Client: I want to learn what makes a binder better against ribosomal silencing factor RsfS, the bacterial protein that keeps ribosomal subunits from joining. Which surface does the binder cover? Here are the two chains.
Target, RsfS: MSNQAKEMAQKIAEWIDEKKGKDIDVLNIENLSTIADYFVLASGTSTTQVQAIADHIEEKAEKFEEFSLLRKEGYREGRWILLDFNEVIVHVFHEEERDFYKLERLWQDAKNINLKRD
Starting binder, a 66-residue minibinder: SRERLRREIEEFAAEMEALLASGRPMSRREKRRILLRAMAMIIDAKQNGGDEEEIEELITLLKKFQ

The two are predicted to dock like this:
């Protein structure tokens, strides 16, 4: 179990909460998928808020060497933004587009590390 | 364009199917690259009015690659 990836995911969850992100989930997937060790999921109420959450994550992450943003997808439309930090992948959804249920079924046995859930 | 997006989806889906059918072992790095590309393509298609059936095909393939 990678303690660094867990700490990274927990920091991202806190940064999302600072921007009033909703439905924040931190999922440990290291034994379920090769794509990452953790997913961090969150929702915003508007495309503007979704973009703001992603921006905040990037701004905070720049202060730490372990956070290297490898890939950003979906930012322009602000409906599903993916931020790839290698061991941790962040998904920020517009709440109306939270079609996560189809993808979440792949990781339904994932251990949810519940930092701040509503 | 929709036609270009459709063609890219079809080409990638065929690539994923061929890799699955080959039974060839893939490194973690190769699998990760394919899975992330699939997610990126799903995101792009959902946001640019892609065909919902093709999007579901990509999701199904992504599930098989896990």
């Amino acid at each position: 179990m990678s303690n660094q990836a867990k700490e990274m995911a927990q920091k991202i969850a806190e940064w999302i909460d600072e921007k009033k992100g909703k439905d924040i989930d931190v999922l440990n997937i290291e034994n379920l998928s090769t794509i990452a060790d953790y997913f961090v999921l969150a929702s915003g109420t508007s495309t503007t808020q979704v973009q703001a959450i992603a921006d905040h994550i990037e701004e905070k992450a720049e202060k730490f060497e372990e956070f290297s943003l490898l890939r950003k997808e979906g930012y322009r439309e602000g409906r599903w933004i993916l931020l790839d930090f290698n061991e941790v992948i962040v998904h920020v959804f517009h709440e109306e587009e939270r079609d996560f249920y189809k993808l979440e079924r792949l990781w339904q046995d994932a251990k949810n590390i519940n930092l701040k859930r509503d | 364009s929709r036609e270009r997006l459709r063609r890219e989806i079809e080409e990638f889906a065929a690539e994923m199917e061929a890799l699955l059918a080959s039974g060839r072992p893939m490194s973690r790095r190769e699998k990760r690259r394919i899975l992330l590309r699939a997610m990126a393509m799903i995101i792009d298609a959902k946001q640019n009015g892609g065909d919902e059936e093709e999007i579901e095909e990509l999701i199904t393939l992504l599930k098989k690659f896990q």

Consultant: It covers a groove with three kinds of surface. On the target, I35 and the strand residues W80 and L82 form a greasy floor, with L103 and L106 on a neighboring helix. Acidic E73, E77 and D84 edge the floor, and basic K102 and R105 line the helix side. The binder lays helix 2 over the floor and helix 3 along the target's helix. Everything here, structures and binding effects alike, is a computational prediction; nothing has been measured.

Client: Trial 1 is L36Y+R37F, in the middle of helix 2. L36 rests on the target's I35, and R37 only grazes R71. True or false: this pair strengthens predicted binding?

Consultant: False; predicted binding gets weaker, so the start remains the best design so far. Y36 now reaches R71, L82 and D84, with a hydrogen bond to D84, while F37 finds no lasting partner. The binder also shifts, and M39 loses I35. Perhaps the bulkier tyrosine disturbs the greasy packing, but the pair can't be separated here.

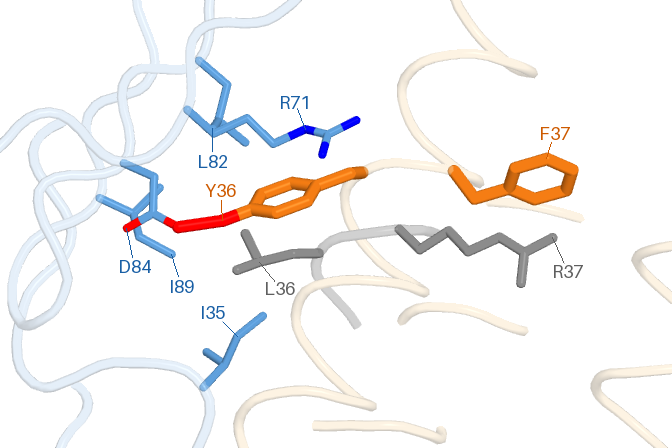
L36Y+R37F, old side chains gray and new ones orange, near target residues I35, R71, L82, D84 and I89 in blue. Each close-up shows one of several predicted models, with close polar atoms joined by dashes; a bond that most other predictions lack is treated as absent in the text.

Client: Trial 2 is M39L. M39 sits on helix 2 against I35 and L82. Tag the variant: better, worse or tie?

Consultant: Better, by prediction, and M39L is carried forward. L39 keeps I35 and L82 and adds W80. Leucine is as greasy as this floor, and being less flexible than methionine may help it settle.

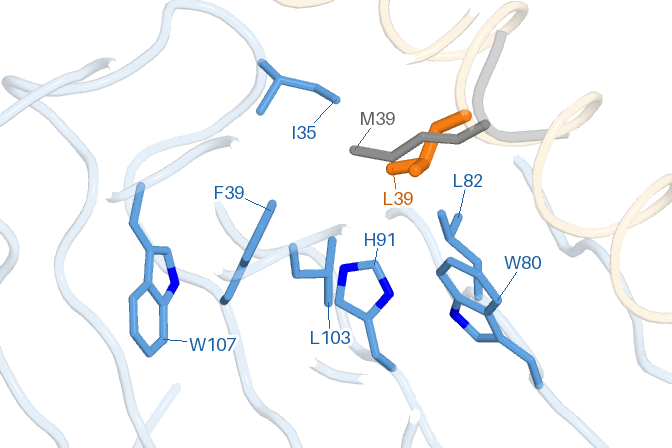
M39L beside target residues I35, F39, W80, L82, H91, L103 and W107.

Client: Trial 3 is E56D, on helix 3. E56 forms a salt bridge with the target's K102. Is predicted binding impaired by the change?

Consultant: No, it's preserved; the prediction is a tie, and the best design so far keeps E56. D56 loses the salt bridge, plausibly because its side chain is shorter. That the loss costs nothing suggests the bridge adds little here.

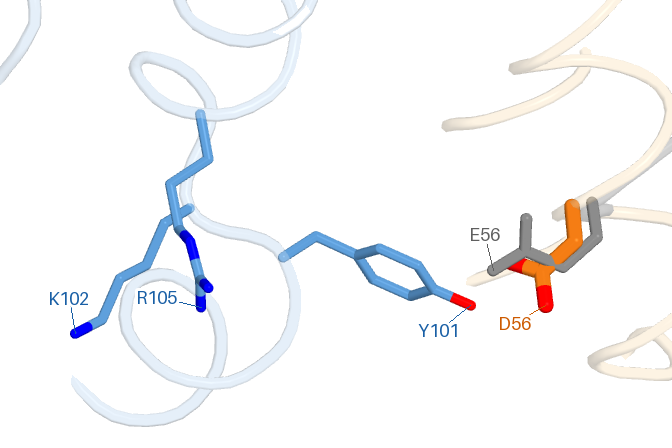
E56D beside target residues Y101, K102 and R105.

Client: Trial 4 takes R37F by itself. R37 just grazes the target's R71. Is the binder improved by it?

Consultant: It appears not; predicted binding worsens, and R37 stays. F37 grazes R71 much as the arginine did, so the contacts don't explain the loss. An exposed greasy ring may simply be a poor trade for a charged side chain.

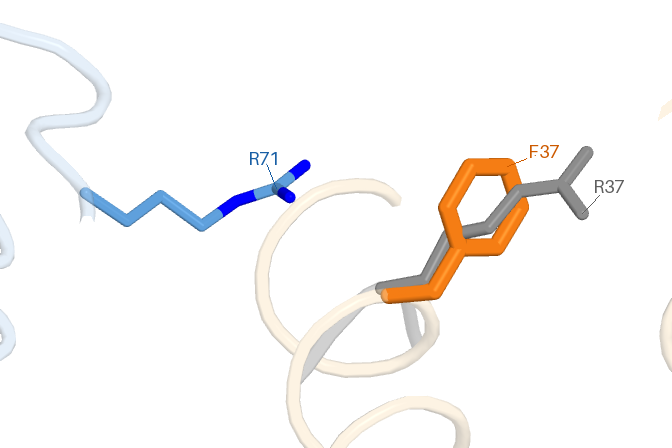
R37F beside target residue R71.

Client: Trial 5 is L35Q+Q47E, both on helix 2. L35 packs against I35. Q47 touches E77 and R79 and hydrogen-bonds to the backbone of W80. Had the designers chosen this pair, would the binder hold on more firmly?

Consultant: Yes, more firmly, according to the prediction, and both changes are carried forward. Q35 stays against I35 and gains hydrogen bonds to S33 and T34, a fair match of polar with polar. E47 keeps only E77, an acid beside an acid, so its contacts offer no obvious benefit. The credit belongs to the pair.

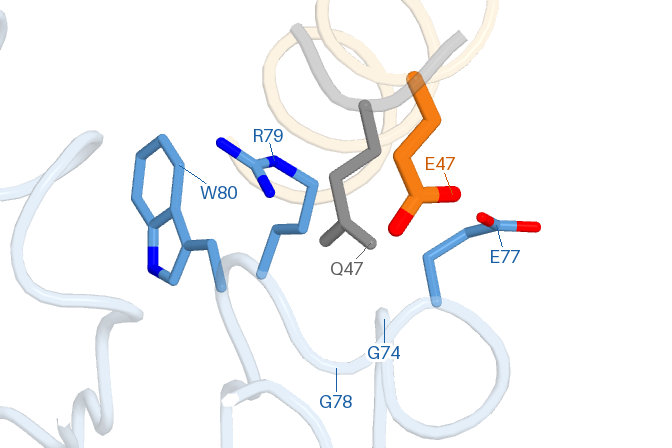
Q47E beside target residues G74, E77, G78, R79 and W80.

Client: Trial 6 is D44H+K46M, toward the end of helix 2. D44 has no lasting contact, and K46 lies against the target's W80. True or false: the pair strengthens predicted binding?

Consultant: True, predicted binding improves, and both changes join the best design so far. M46 keeps W80, adds E97 and Y101, and its backbone hydrogen-bonds to R79. G50 and I55 now meet Y101 as well. An uncharged, greasy side chain plausibly suits these aromatic rings better than lysine. H44 still touches nothing steadily, though its share can't be ruled out.

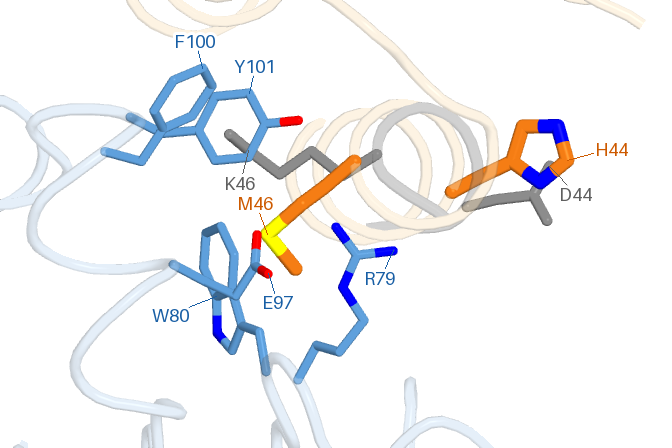
D44H+K46M beside target residues R79, W80, E97, F100 and Y101.

Client: Trial 7 is L36K+I43L on helix 2. L36 covers I35, and I43 covers W80. Better, worse or tie?

Consultant: Worse, and by a large predicted margin; neither change is kept. K36 gains a salt bridge with D84 and a hydrogen bond to N86, and L43 spreads over E73, W80 and L82. Yet the binder's R32 gives up its own salt bridge with D84. One basic residue may be merely displacing another.

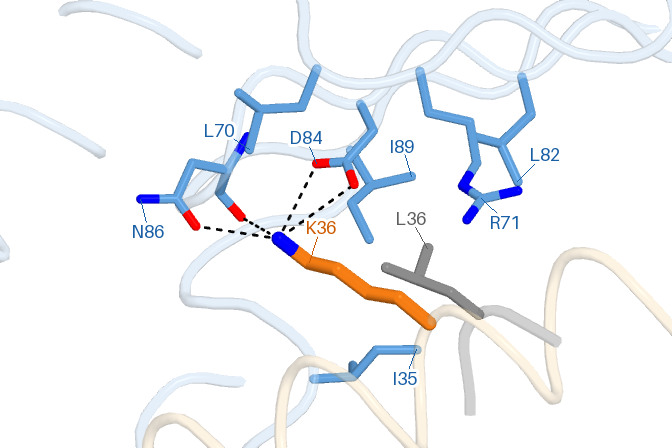
L36K beside target residues I35, L70, R71, L82, D84, N86 and I89.

Client: Trial 8 is A40I+I43L. A40 touches E73, and I43 packs against W80. Is predicted binding impaired?

Consultant: Yes, impaired, so the best design so far is unchanged. I40 reaches R71 as well as E73, and L43 adds E73. Meanwhile, the backbone hydrogen bonds from M46 to R79 and from G50 to Y101 disappear. A larger greasy residue beside charged E73 and R71 is a doubtful match, but this pair doesn't show which change does the harm.

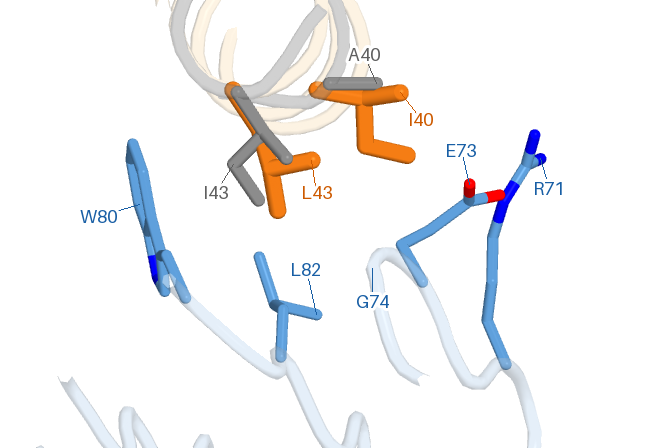
A40I+I43L beside target residues R71, E73, G74, W80 and L82.

Client: Trial 9 is K31Y+L39N. On helix 2, K31 lies against T34, while L39 packs on W80, L82 and L106. Is the binder improved?

Consultant: It appears not; predicted binding worsens greatly, and the pair is dropped. N39 keeps W80 and L82 but loses L106, and Y31 only brushes T34. Placing a polar side chain on a greasy floor is a likely part of the cost.

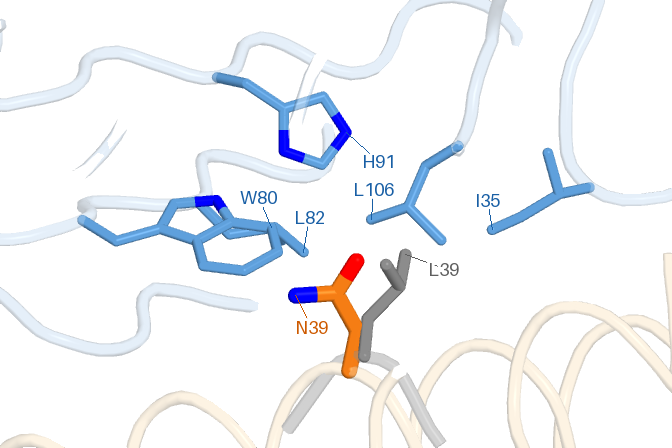
L39N beside target residues I35, W80, L82, H91 and L106.

Client: Trial 10 is I43L+E47Q. I43 sits on W80, and E47 touches E77. Had the designers chosen it, would the binder hold on more firmly?

Consultant: No, far less firmly, the prediction says, so I43 and E47 remain. L43 adds E73; Q47 adds R79 and a backbone hydrogen bond to it. In exchange, M46 loses Y101 and its own backbone bond to R79, and G50 loses Y101. The new contacts may not repay those losses.

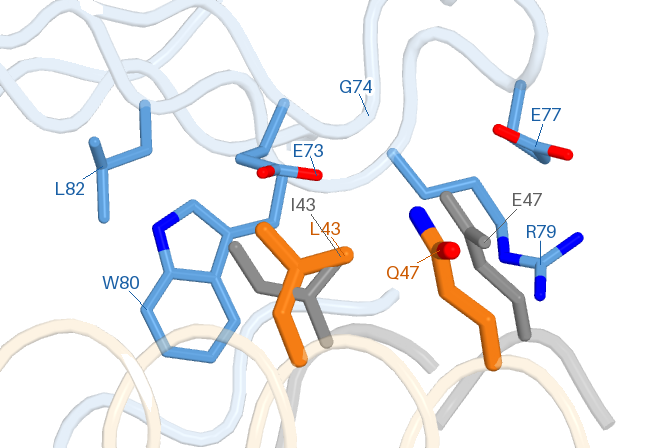
I43L+E47Q beside target residues E73, G74, E77, R79, W80 and L82.

Client: Trial 11 is I43L+L62I. I43 packs on W80, and L62, on helix 3, hardly meets L106. True or false: predicted binding gets stronger?

Consultant: False; it gets much weaker, and neither change is carried forward. I62 packs properly on L106, and L43 reaches E73 and G74, but G50 loses its backbone hydrogen bond to Y101. The contacts don't account for so large a drop.

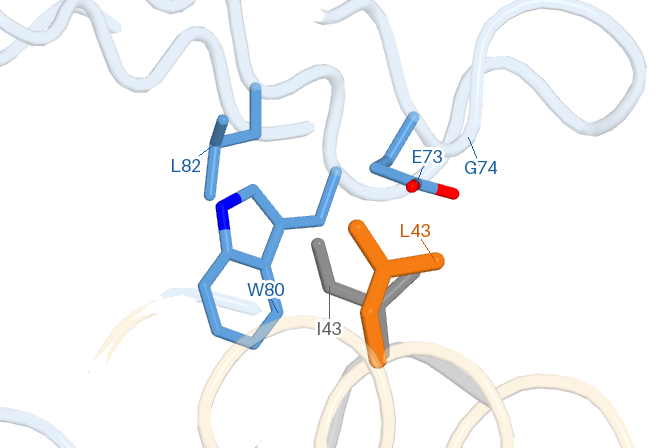
I43L, from the pair with L62I, beside target residues E73, G74, W80 and L82.

Client: Trial 12 is I43L alone, starting from that same contact with W80. Better, worse or tie?

Consultant: Worse, by prediction, so I43 stays. L43 keeps W80 and adds E73 and G74. The added neighbors are an acid and a glycine, which offer a greasy side chain little, though that doesn't fully explain the loss. It does show that this swap is harmful without a partner.

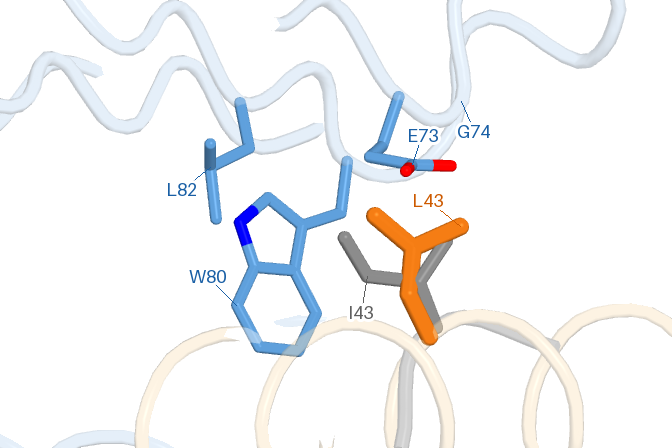
I43L alone beside target residues E73, G74, W80 and L82.

Client: Trial 13 is L39R+E52D. L39 packs on W80, L82 and L106; E52, on helix 3, forms a salt bridge with K102. Is predicted binding impaired?

Consultant: Yes, severely impaired, and the best design so far stands. The model can't place this variant reliably, so its new contacts are unknown. A charged arginine facing a greasy floor is the likelier culprit, but the pair leaves that open.

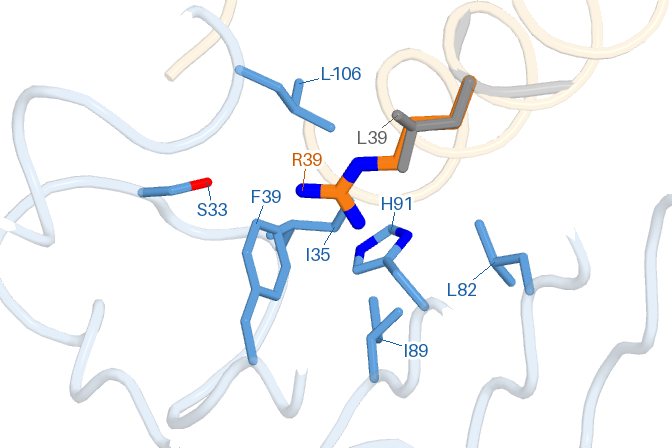
L39R, laid onto the earlier design's pose, near target residues S33, I35, F39, L82, I89, H91 and L106.

Client: Trial 14 is A40H+Q66Y. A40 touches E73, and Q66, in the tail, touches S33. Is the binder improved?

Consultant: It appears not; predicted binding worsens greatly, and both changes are left out. H40 hydrogen-bonds to E73, and Y66 adds W107 with a hydrogen bond. However, G50 loses Y101, and K63 loses its hydrogen bond to the backbone of R105. Larger side chains at both ends may disturb the fit between them.

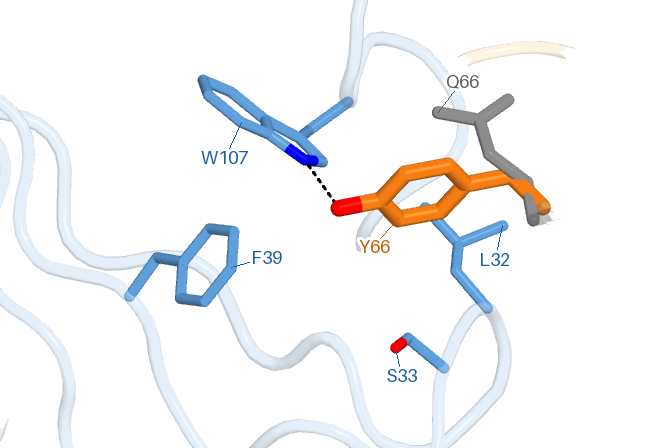
Q66Y, with the old binder laid onto the new pose, near target residues L32, S33, F39 and W107.

Client: Trial 15 is L36M+E47H. L36 covers I35, and E47 touches E77. Had the designers chosen it, would the binder hold on more firmly?

Consultant: No, less firmly, by prediction, and the pair isn't kept. M36 spreads to R71, L82 and D84, while H47 adds G74, R79 and a hydrogen bond to the backbone of W80. More contact, weaker predicted binding: the contacts don't explain it.

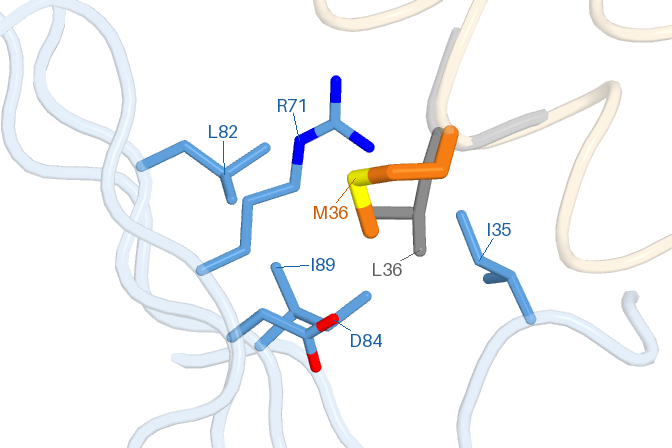
L36M beside target residues I35, R71, L82, D84 and I89.

Client: Trial 16 is L39V+E56D. L39 packs on W80, L82 and L106; E56 now pairs with R105 in a salt bridge. True or false: predicted binding gets stronger?

Consultant: False; it gets much weaker, and both old residues stay. V39 keeps W80 and L82 and gains H91 but loses L106, as its smaller size might suggest. D56 only brushes Y101, and Q35 loses its hydrogen bonds to S33 and T34. The blame is shared.

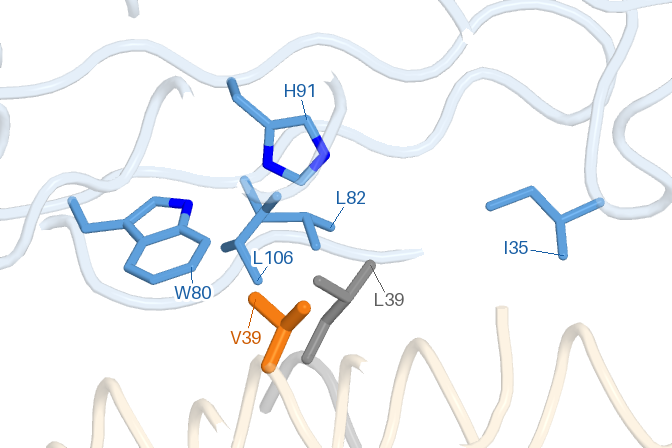
L39V beside target residues I35, W80, L82, H91 and L106.

Client: Trial 17 is L36K alone, replacing the leucine on I35. Better, worse or tie?

Consultant: Worse, again by a large predicted margin, so L36 stays. K36 bridges to D84 and hydrogen-bonds to N86, but R32 loses its D84 bridge and K31 loses T34. The lysine seems to compete with R32 for the same acid, and this time no second change shares the blame.

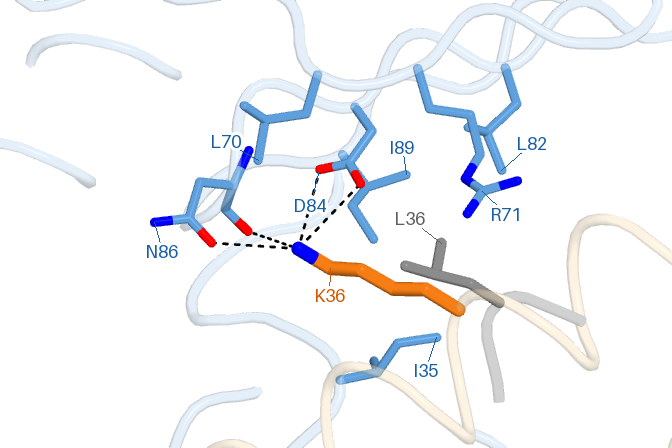
L36K alone beside target residues I35, L70, R71, L82, D84, N86 and I89.

Client: Which design finishes as the best overall?

Consultant: The one from trial 6, which combines M39L, L35Q, Q47E, D44H and K46M. It is predicted to bind far better than the start.
Final design: SRERLRREIEEFAAEMEALLASGRPMSRREKRRIQLRALAMIIHAMENGGDEEEIEELITLLKKFQ

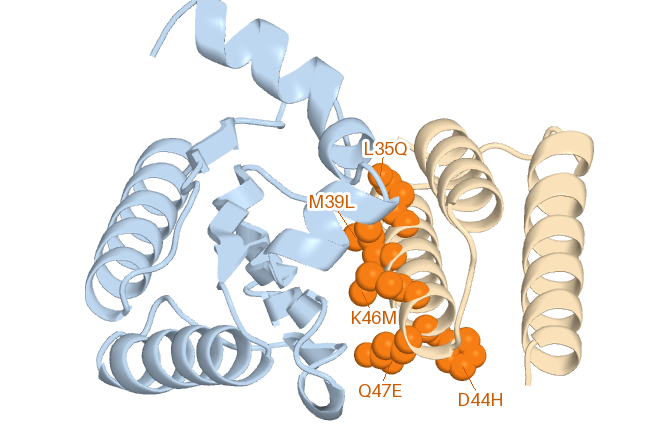
The whole final complex, target pale blue and binder pale orange, with side chains that differ from the start as orange spheres.

Client: So what does this target want from a binder?

Consultant: The predictions favor a greasy center on helix 2. Position 39 wants leucine over W80, L82 and L106: it beats methionine directly, while asparagine, arginine and valine all lose, though each in a pair. Position 43 favors isoleucine over leucine on W80. Position 36 favors leucine on I35; lysine is clearly harmful alone, and tyrosine and methionine lose in pairs.

Around that center, chemistry should follow the neighbors. Glutamine at 35 suits S33 and T34, and methionine at 46 suits W80 and Y101, though each shares its credit with a partner. Glutamate at 47 is also in the winning set, but its own value is unproven. R32 pairs with D84 and was never varied, so its importance is inferred from contacts. On helix 3, E52 and E56 face basic K102 and R105, yet E56D alone changed nothing in an earlier design.

Avoid a second basic residue competing for D84, polar or charged side chains at 39, and phenylalanine at 37. Be wary of enlarging A40, though that was tested only in pairs. Above all, don't judge a change by added contacts: several losing variants gained them, often while contacts elsewhere slipped away.